Mutating a nanobody against a bacterial toxin

Our target was a toxin from a Gammaproteobacteria bacterium, possibly just one domain of it: MKGDGGGDQGDGKGESRSVKWRITVPARRDLAGIWPYTQLRWNAGQADRYLDLLTARIVWLAGNKNLWIVRDDIRDGLFCYGEGRHRIFFTETSGVLTVVRVLHERMDIKRYVK

Our starting nanobody, numbered sequentially along the chain, was: EVQLVESGGGVVQPGGSLRLSCVASRIRFRIRSMAWYRQTPGNQRDWLATILVFGYIDYADSVKGRFTVSRDNAKNTVYLQMNSLRPEDTALYYCRDERTKYWGQGTLVTVSS

The predicted pose of the binder on its target:
Amino acid sequence: MKGDGGGDQGDGKGESRSVKWRITVPARRDLAGIWPYTQLRWNAGQADRYLDLLTARIVWLAGNKNLWIVRDDIRDGLFCYGEGRHRIFFTETSGVLTVVRVLHERMDIKRYVK
Amino acid sequence: EVQLVESGGGVVQPGGSLRLSCVASRIRFRIRSMAWYRQTPGNQRDWLATILVFGYIDYADSVKGRFTVSRDNAKNTVYLQMNSLRPEDTALYYCRDERTKYWGQGTLVTVSS
């Protein structure tokens, strides 16, 4: 299963009417790393809440293309958006928003988003 | 508002197994992280397990290897499979969506010989 719970036909993809969304393997690894860091710093409940905030932002971005911030300076076709202490990096092709990385705001973006 | 209804609790002998269910309503379940907690009288609720939207799962050390969380997005349901149960697992069990403000009634698990 690639994002949704087991036993159904769901996947890691959203079903927004505006633009569909998905999360790449590297971005899922980024998100997976954020959870235990947040849990250790605060607690499991805060970690769950923060990860849901990041997820909700991704869904929101899929419905709000006019708010995407162009980052062609890093990579052609790249967009970003900040949420909390992280920046969501994504691309769009054929009506699908693809999250490619979710990086802490202090990370050297060019080092990790080639 | 969001409703989370736990079920599947009961009385079981040490070493036994139970499967808890939590049905969610009025939420966009497939984009919500879900968690399990438990509480004994006079104590705070203890976090047990989390399952994130994209499949990341983690467990408290006290239950790792014995408990397994899973979700079924088509049924808006999260499960907790509890194996090798011990008397200290006796508690009221709750599922949790951290965006809800309130706790439900929970489902009681009693492990006794």

Every structure and binding outcome here was predicted, and nothing was measured.

We began with R30K and L52P. The binder's R30, in CDR1, had no steady contact, while its L52, in CDR2, lay against target W35 and L51. Compared with the starting design, our baseline, this mutant was predicted to destabilize the complex severely. It had no reliable binding pose. Proline may have distorted CDR2, though the lysine was not tested separately.

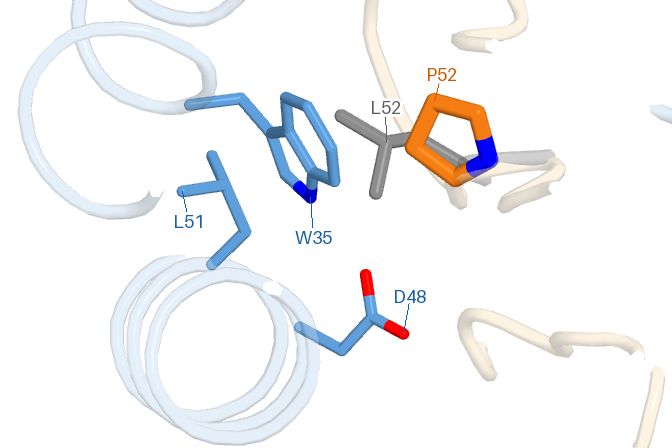
L52P overlaid on the baseline pose near target W35, D48 and L51, with the old side chain gray, the new one orange and target residues blue. The close-ups each come from a single predicted structure, whose polar contacts are dashed; the text goes by what most predictions agree on, which may be fewer bonds.

Next came S33G, at a CDR1 serine that hydrogen-bonded to target D52. The mutation was computed to be highly unfavorable, and left the nanobody's position uncertain. Glycine has no hydroxyl and loosens the backbone, so it probably weakened this polar anchor.

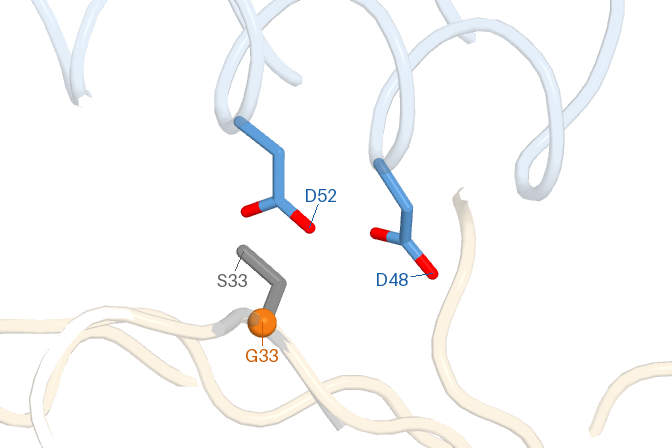
S33G overlaid on the baseline pose near target D48 and D52.

F54N and Y56E replaced two CDR2 aromatics, the first resting on target L31 and L51, the second on target A32 and W35. The pair was expected to hurt badly. No convincing pose emerged, plausibly because smaller polar side chains make poor partners for this nonpolar helix face.

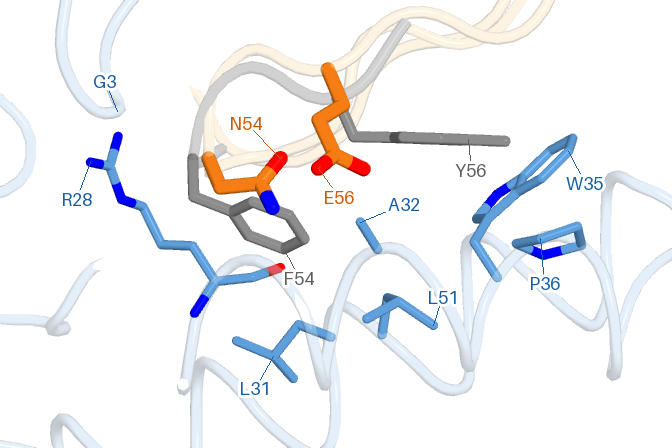
F54N and Y56E overlaid near target L31, A32, W35 and L51.

With R32K we changed a CDR1 arginine that only grazed target D52. This was predicted to be strongly destabilizing, with no dependable pose. So faint a contact does not explain the result, but keeping the positive charge was evidently not enough.

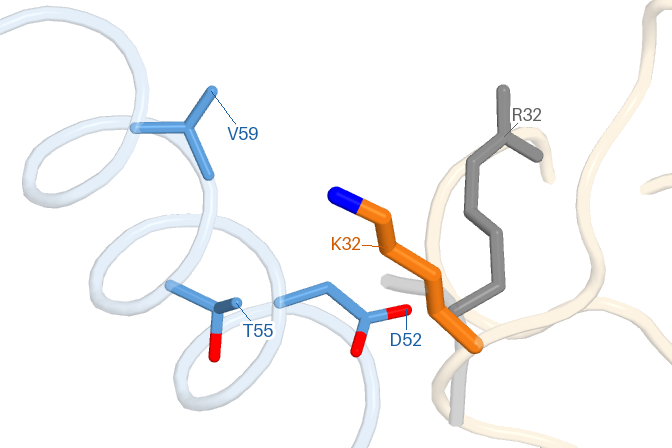
R32K overlaid near target D52, T55 and V59.

In CDR3, D97E and E98D exchanged two acids. The binder's D97 sat near the like-charged target D52, while its E98 lay along target G45, D48 and R49, forming a salt bridge with the arginine. The swap was computed to be very unfavorable and could not be placed with confidence. Either a longer acid near target D52 or a shorter one reaching for target R49 might have been responsible.

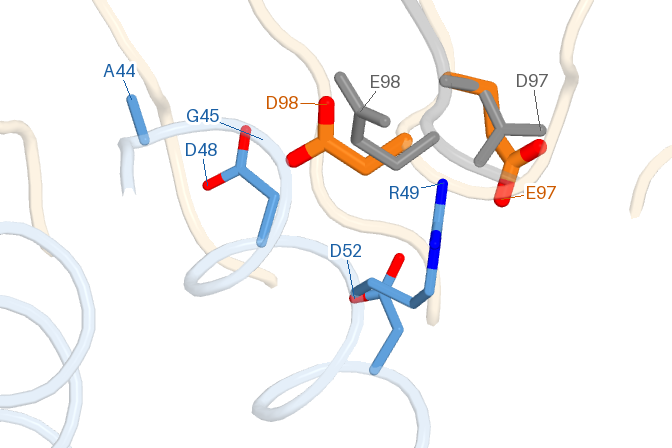
D97E and E98D overlaid near target D48, R49 and D52.

F54Q changed only the ring that lay on target L31 and L51. It was expected to hurt a great deal, and its pose was unresolved. Together with the asparagine mutant, this suggested that binder position 54 needed a hydrophobic side chain against those leucines.

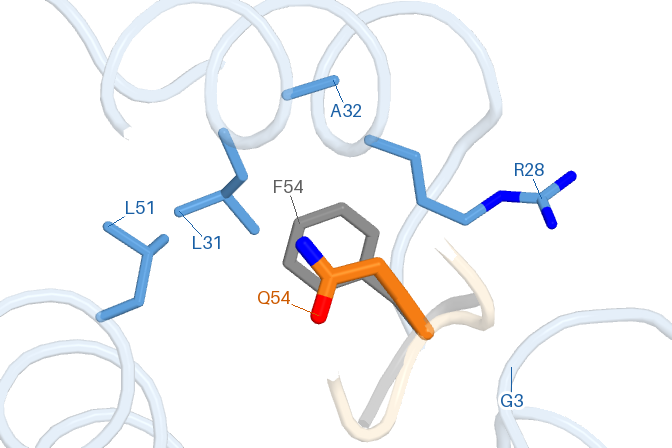
F54Q overlaid near target L31, A32 and L51.

We then combined R28I, at a CDR1 arginine that brushed target V59, with Y56F, at the ring on target A32 and W35. The prediction was a large destabilization, without a trustworthy pose. Phenylalanine kept the ring and the arginine had contributed little contact, so the contacts offer no clear explanation.

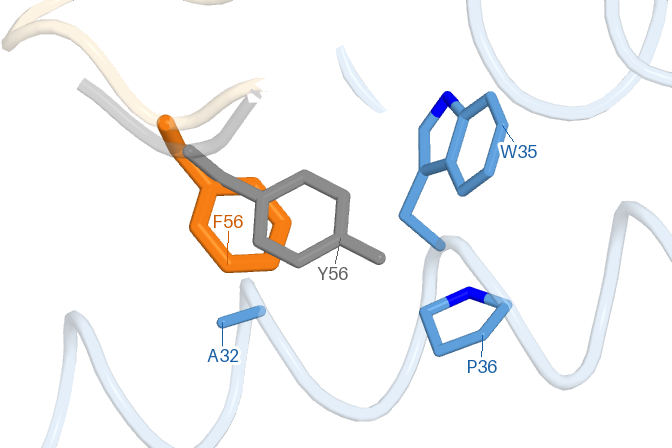
Y56F overlaid near target A32, W35 and P36.

D58E lengthened a CDR2 acid lying on target W35, and R99Y replaced a CDR3 arginine that just reached target D52 and A56. Together they were computed to be deeply unfavorable, and no pose was well supported. Losing a positive charge near target D52 may have mattered, though the two effects could not be separated.

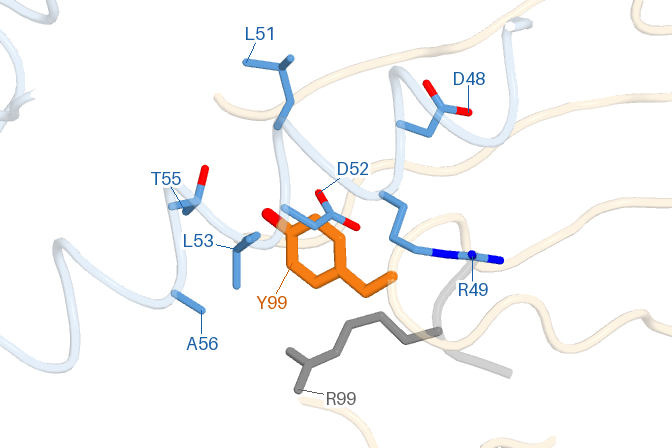
R99Y overlaid near target D52, T55 and A56.

S33T and E98P altered the serine bonded to target D52 and the glutamate paired with target R49. This mutant was predicted to stabilize the complex, and it became the baseline. The pose shifted. The binder's T33 touched target D48 and kept a backbone hydrogen bond to target D52, while its P98 lay against target D48, R49 and D52. Binder R99 gained a salt bridge to target D52, and binder I31 met target V59. Removing an acid from beside target D48 may have helped the loops settle.

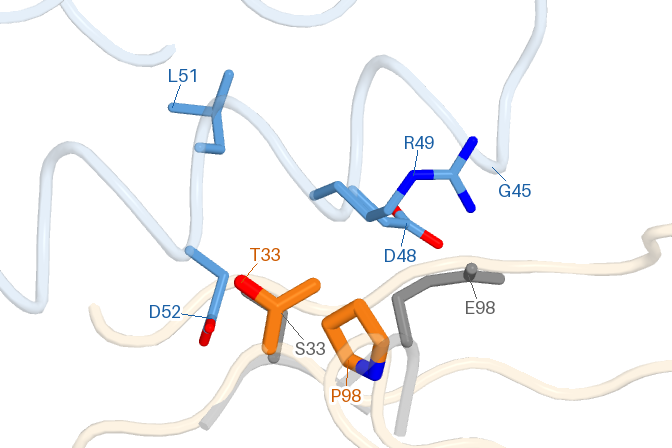
S33T and E98P near target D48, R49 and D52.

On that baseline, P98E put glutamate back in place of the proline touching target D48, R49 and D52. It was expected to hurt considerably, and the pose became uncertain. Threonine alone therefore did not account for the previous gain. In this particular background, proline perhaps supported the shifted pose or avoided repulsion from the target's acids.

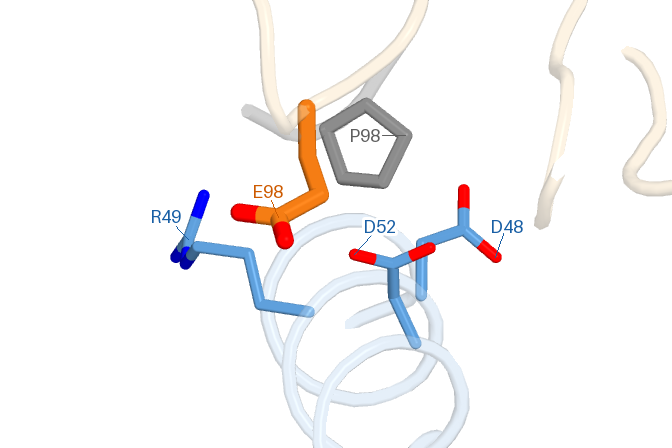
P98E overlaid near target D48, R49 and D52.

I31S and L52Y came next. The binder's I31 nestled against target W21 and V59, and its L52 against target W35 and L51. The combination was computed to be sharply unfavorable, yielding no credible pose. Serine could have given up hydrophobic contact, tyrosine could have crowded the leucine's site, or both.

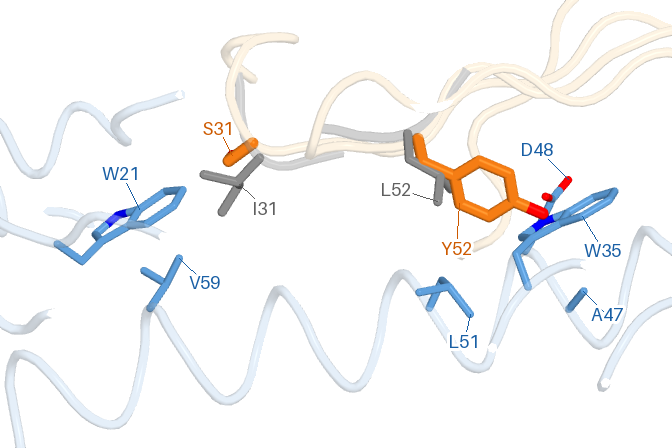
I31S and L52Y overlaid near target W21, W35, L51 and V59.

I31L reshaped that same side chain on target W21 and V59, while R99F replaced the arginine now salt-bridged to target D52. These were predicted to destabilize the complex greatly, again without a reliable pose. Phenylalanine cannot make that salt bridge, a plausible cost, although the leucine may have contributed too.

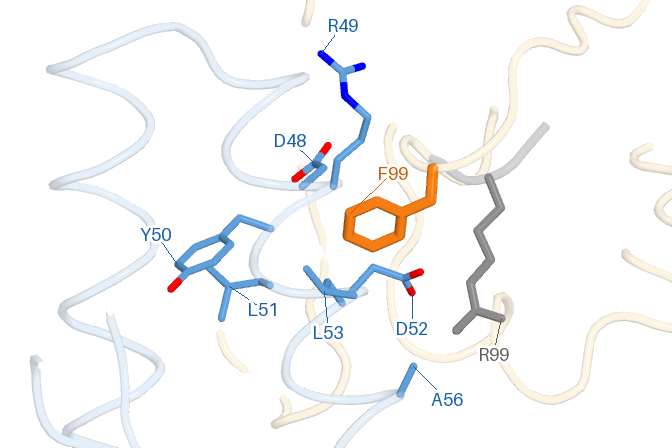
R99F overlaid near target D48, R49 and D52.

D58F changed only the aspartate resting on target W35. It was expected to help, and we carried it forward. The new ring spread across target A32, W35 and P36, probably suiting this nonpolar patch better than a charge did. Binder Y56 also reached target R28. The gain came even though binder T33 lost its backbone bond to target D52, binder L52 left target W35, and binder F54 left target A32.

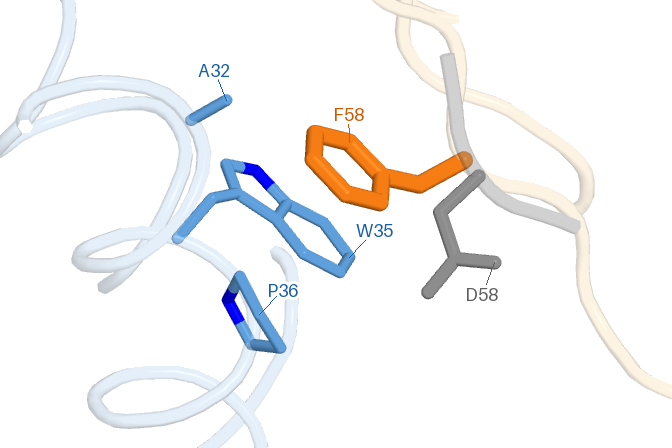
D58F near target A32, W35 and P36.

Then we tried I27Y and T50R. The binder's I27 had no lasting contact, whereas its T50, in CDR2, touched target W35 and hydrogen-bonded to target D48. The mutant was computed to be far less favorable, with no well-defined pose. Arginine might seem a natural partner for that aspartate, but it was possibly too long for the threonine's space. The tyrosine's share remained unknown.

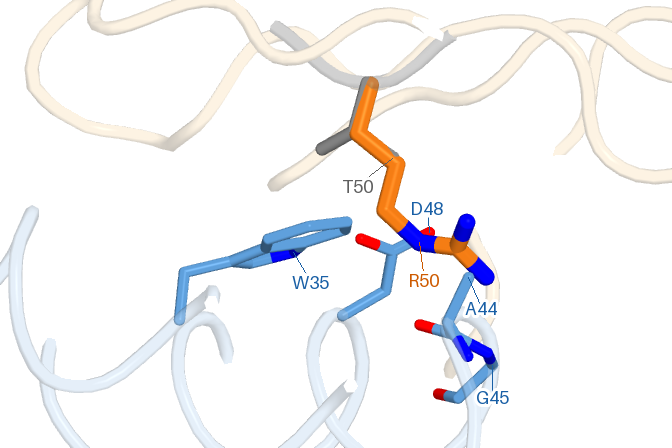
T50R overlaid near target W35, A44 and D48.

V53F enlarged a CDR2 valine touching target T55, and P98E again replaced the proline on target D48, R49 and D52. The pair was predicted to stabilize the complex and became the baseline. Binder F53 reached beyond target T55 to W21 and I23 on the target's strand. Binder E98 regained its salt bridge to target R49, though still close to the acidic target D48. Binder T33 hydrogen-bonded to target D52 through backbone and side chain, while binder R99 lost its salt bridge and binder Y56 left target R28.

Why was glutamate acceptable here? Binder F53 and F58 were now present, and their wider hydrophobic contacts may have supported a pose that accommodated it. Neither of the two new mutations can take the credit alone.

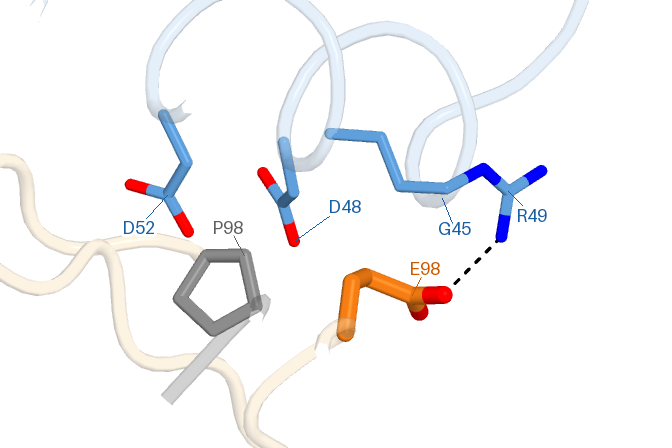
P98E near target G45, D48, R49 and D52.

F58Y added a hydroxyl to the ring covering target A32, W35 and P36. It was computed to be essentially neutral, so the baseline kept phenylalanine. Tyrosine stayed on target W35 and P36 and hydrogen-bonded to the backbone of target A32. The ring seemed to matter most, with the new bond perhaps only repaying the hydroxyl's lost contact with water.

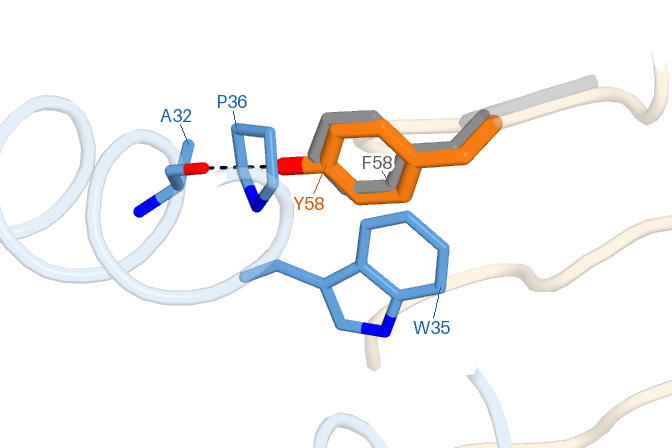
F58Y near target A32, W35 and P36.

L52F and Y56N changed the leucine then touching target A32 and L51, and the tyrosine on target A32. They were expected to hurt substantially. Yet binder F52 kept both contacts and added target W35, and binder N56 still touched target A32. The contacts did not explain the loss, although crowding at one position or a missing ring at the other was possible.

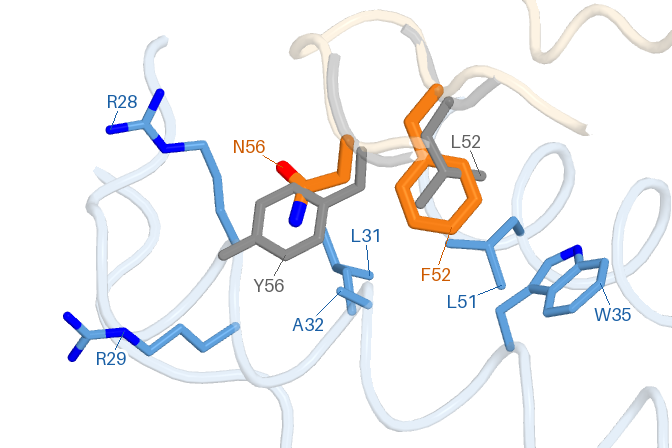
L52F and Y56N near target A32, W35 and L51.

The best design overall thus carried S33T, V53F and D58F, with E98 restored. It had a confidently modelled interface and was predicted to be far more favorable than the start: EVQLVESGGGVVQPGGSLRLSCVASRIRFRIRTMAWYRQTPGNQRDWLATILFFGYIFYADSVKGRFTVSRDNAKNTVYLQMNSLRPEDTALYYCRDERTKYWGQGTLVTVSS

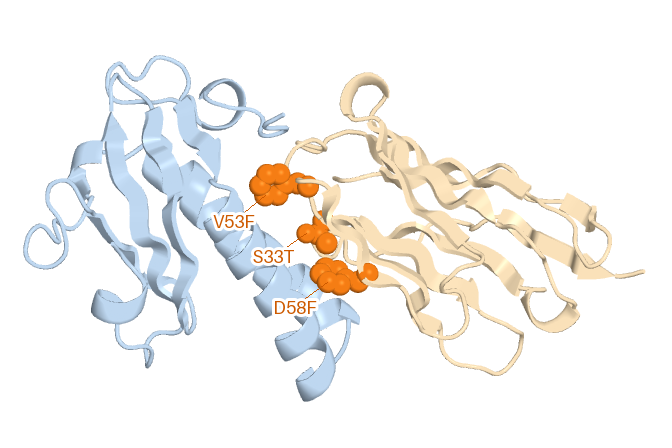
The final complex, with the target pale blue, the binder pale orange and side chains that differ from the start as orange spheres.

So what did this target want? The predictions favored broad hydrophobic coverage, mostly from CDR2: phenylalanine or tyrosine at binder position 58 over target A32, W35 and P36, and phenylalanine at binder 54 against target L31. The best design also set binder F53 against target W21, I23 and T55. Around these it retained binder I31 on target W21, framework W47 on target W35 and A44, binder L52 on target A32 and L51, and binder Y56 on target A32.

At the target's acids, the predictions favored small hydroxyl-bearing residues, with binder T33 bonded to target D52 and binder T50 to target D48. Binder position 98 depended on context: proline was preferred before the new rings arrived, while glutamate, paired with target R49, served in the final design.

They argued against glycine at binder 33, a polar amide at binder 54 and even lysine at binder 32. Mutants that altered binder 31, 50, 52, 56, 97 or 99 were also computed to be much less favorable, but each carried a second mutation, so those warnings were less certain.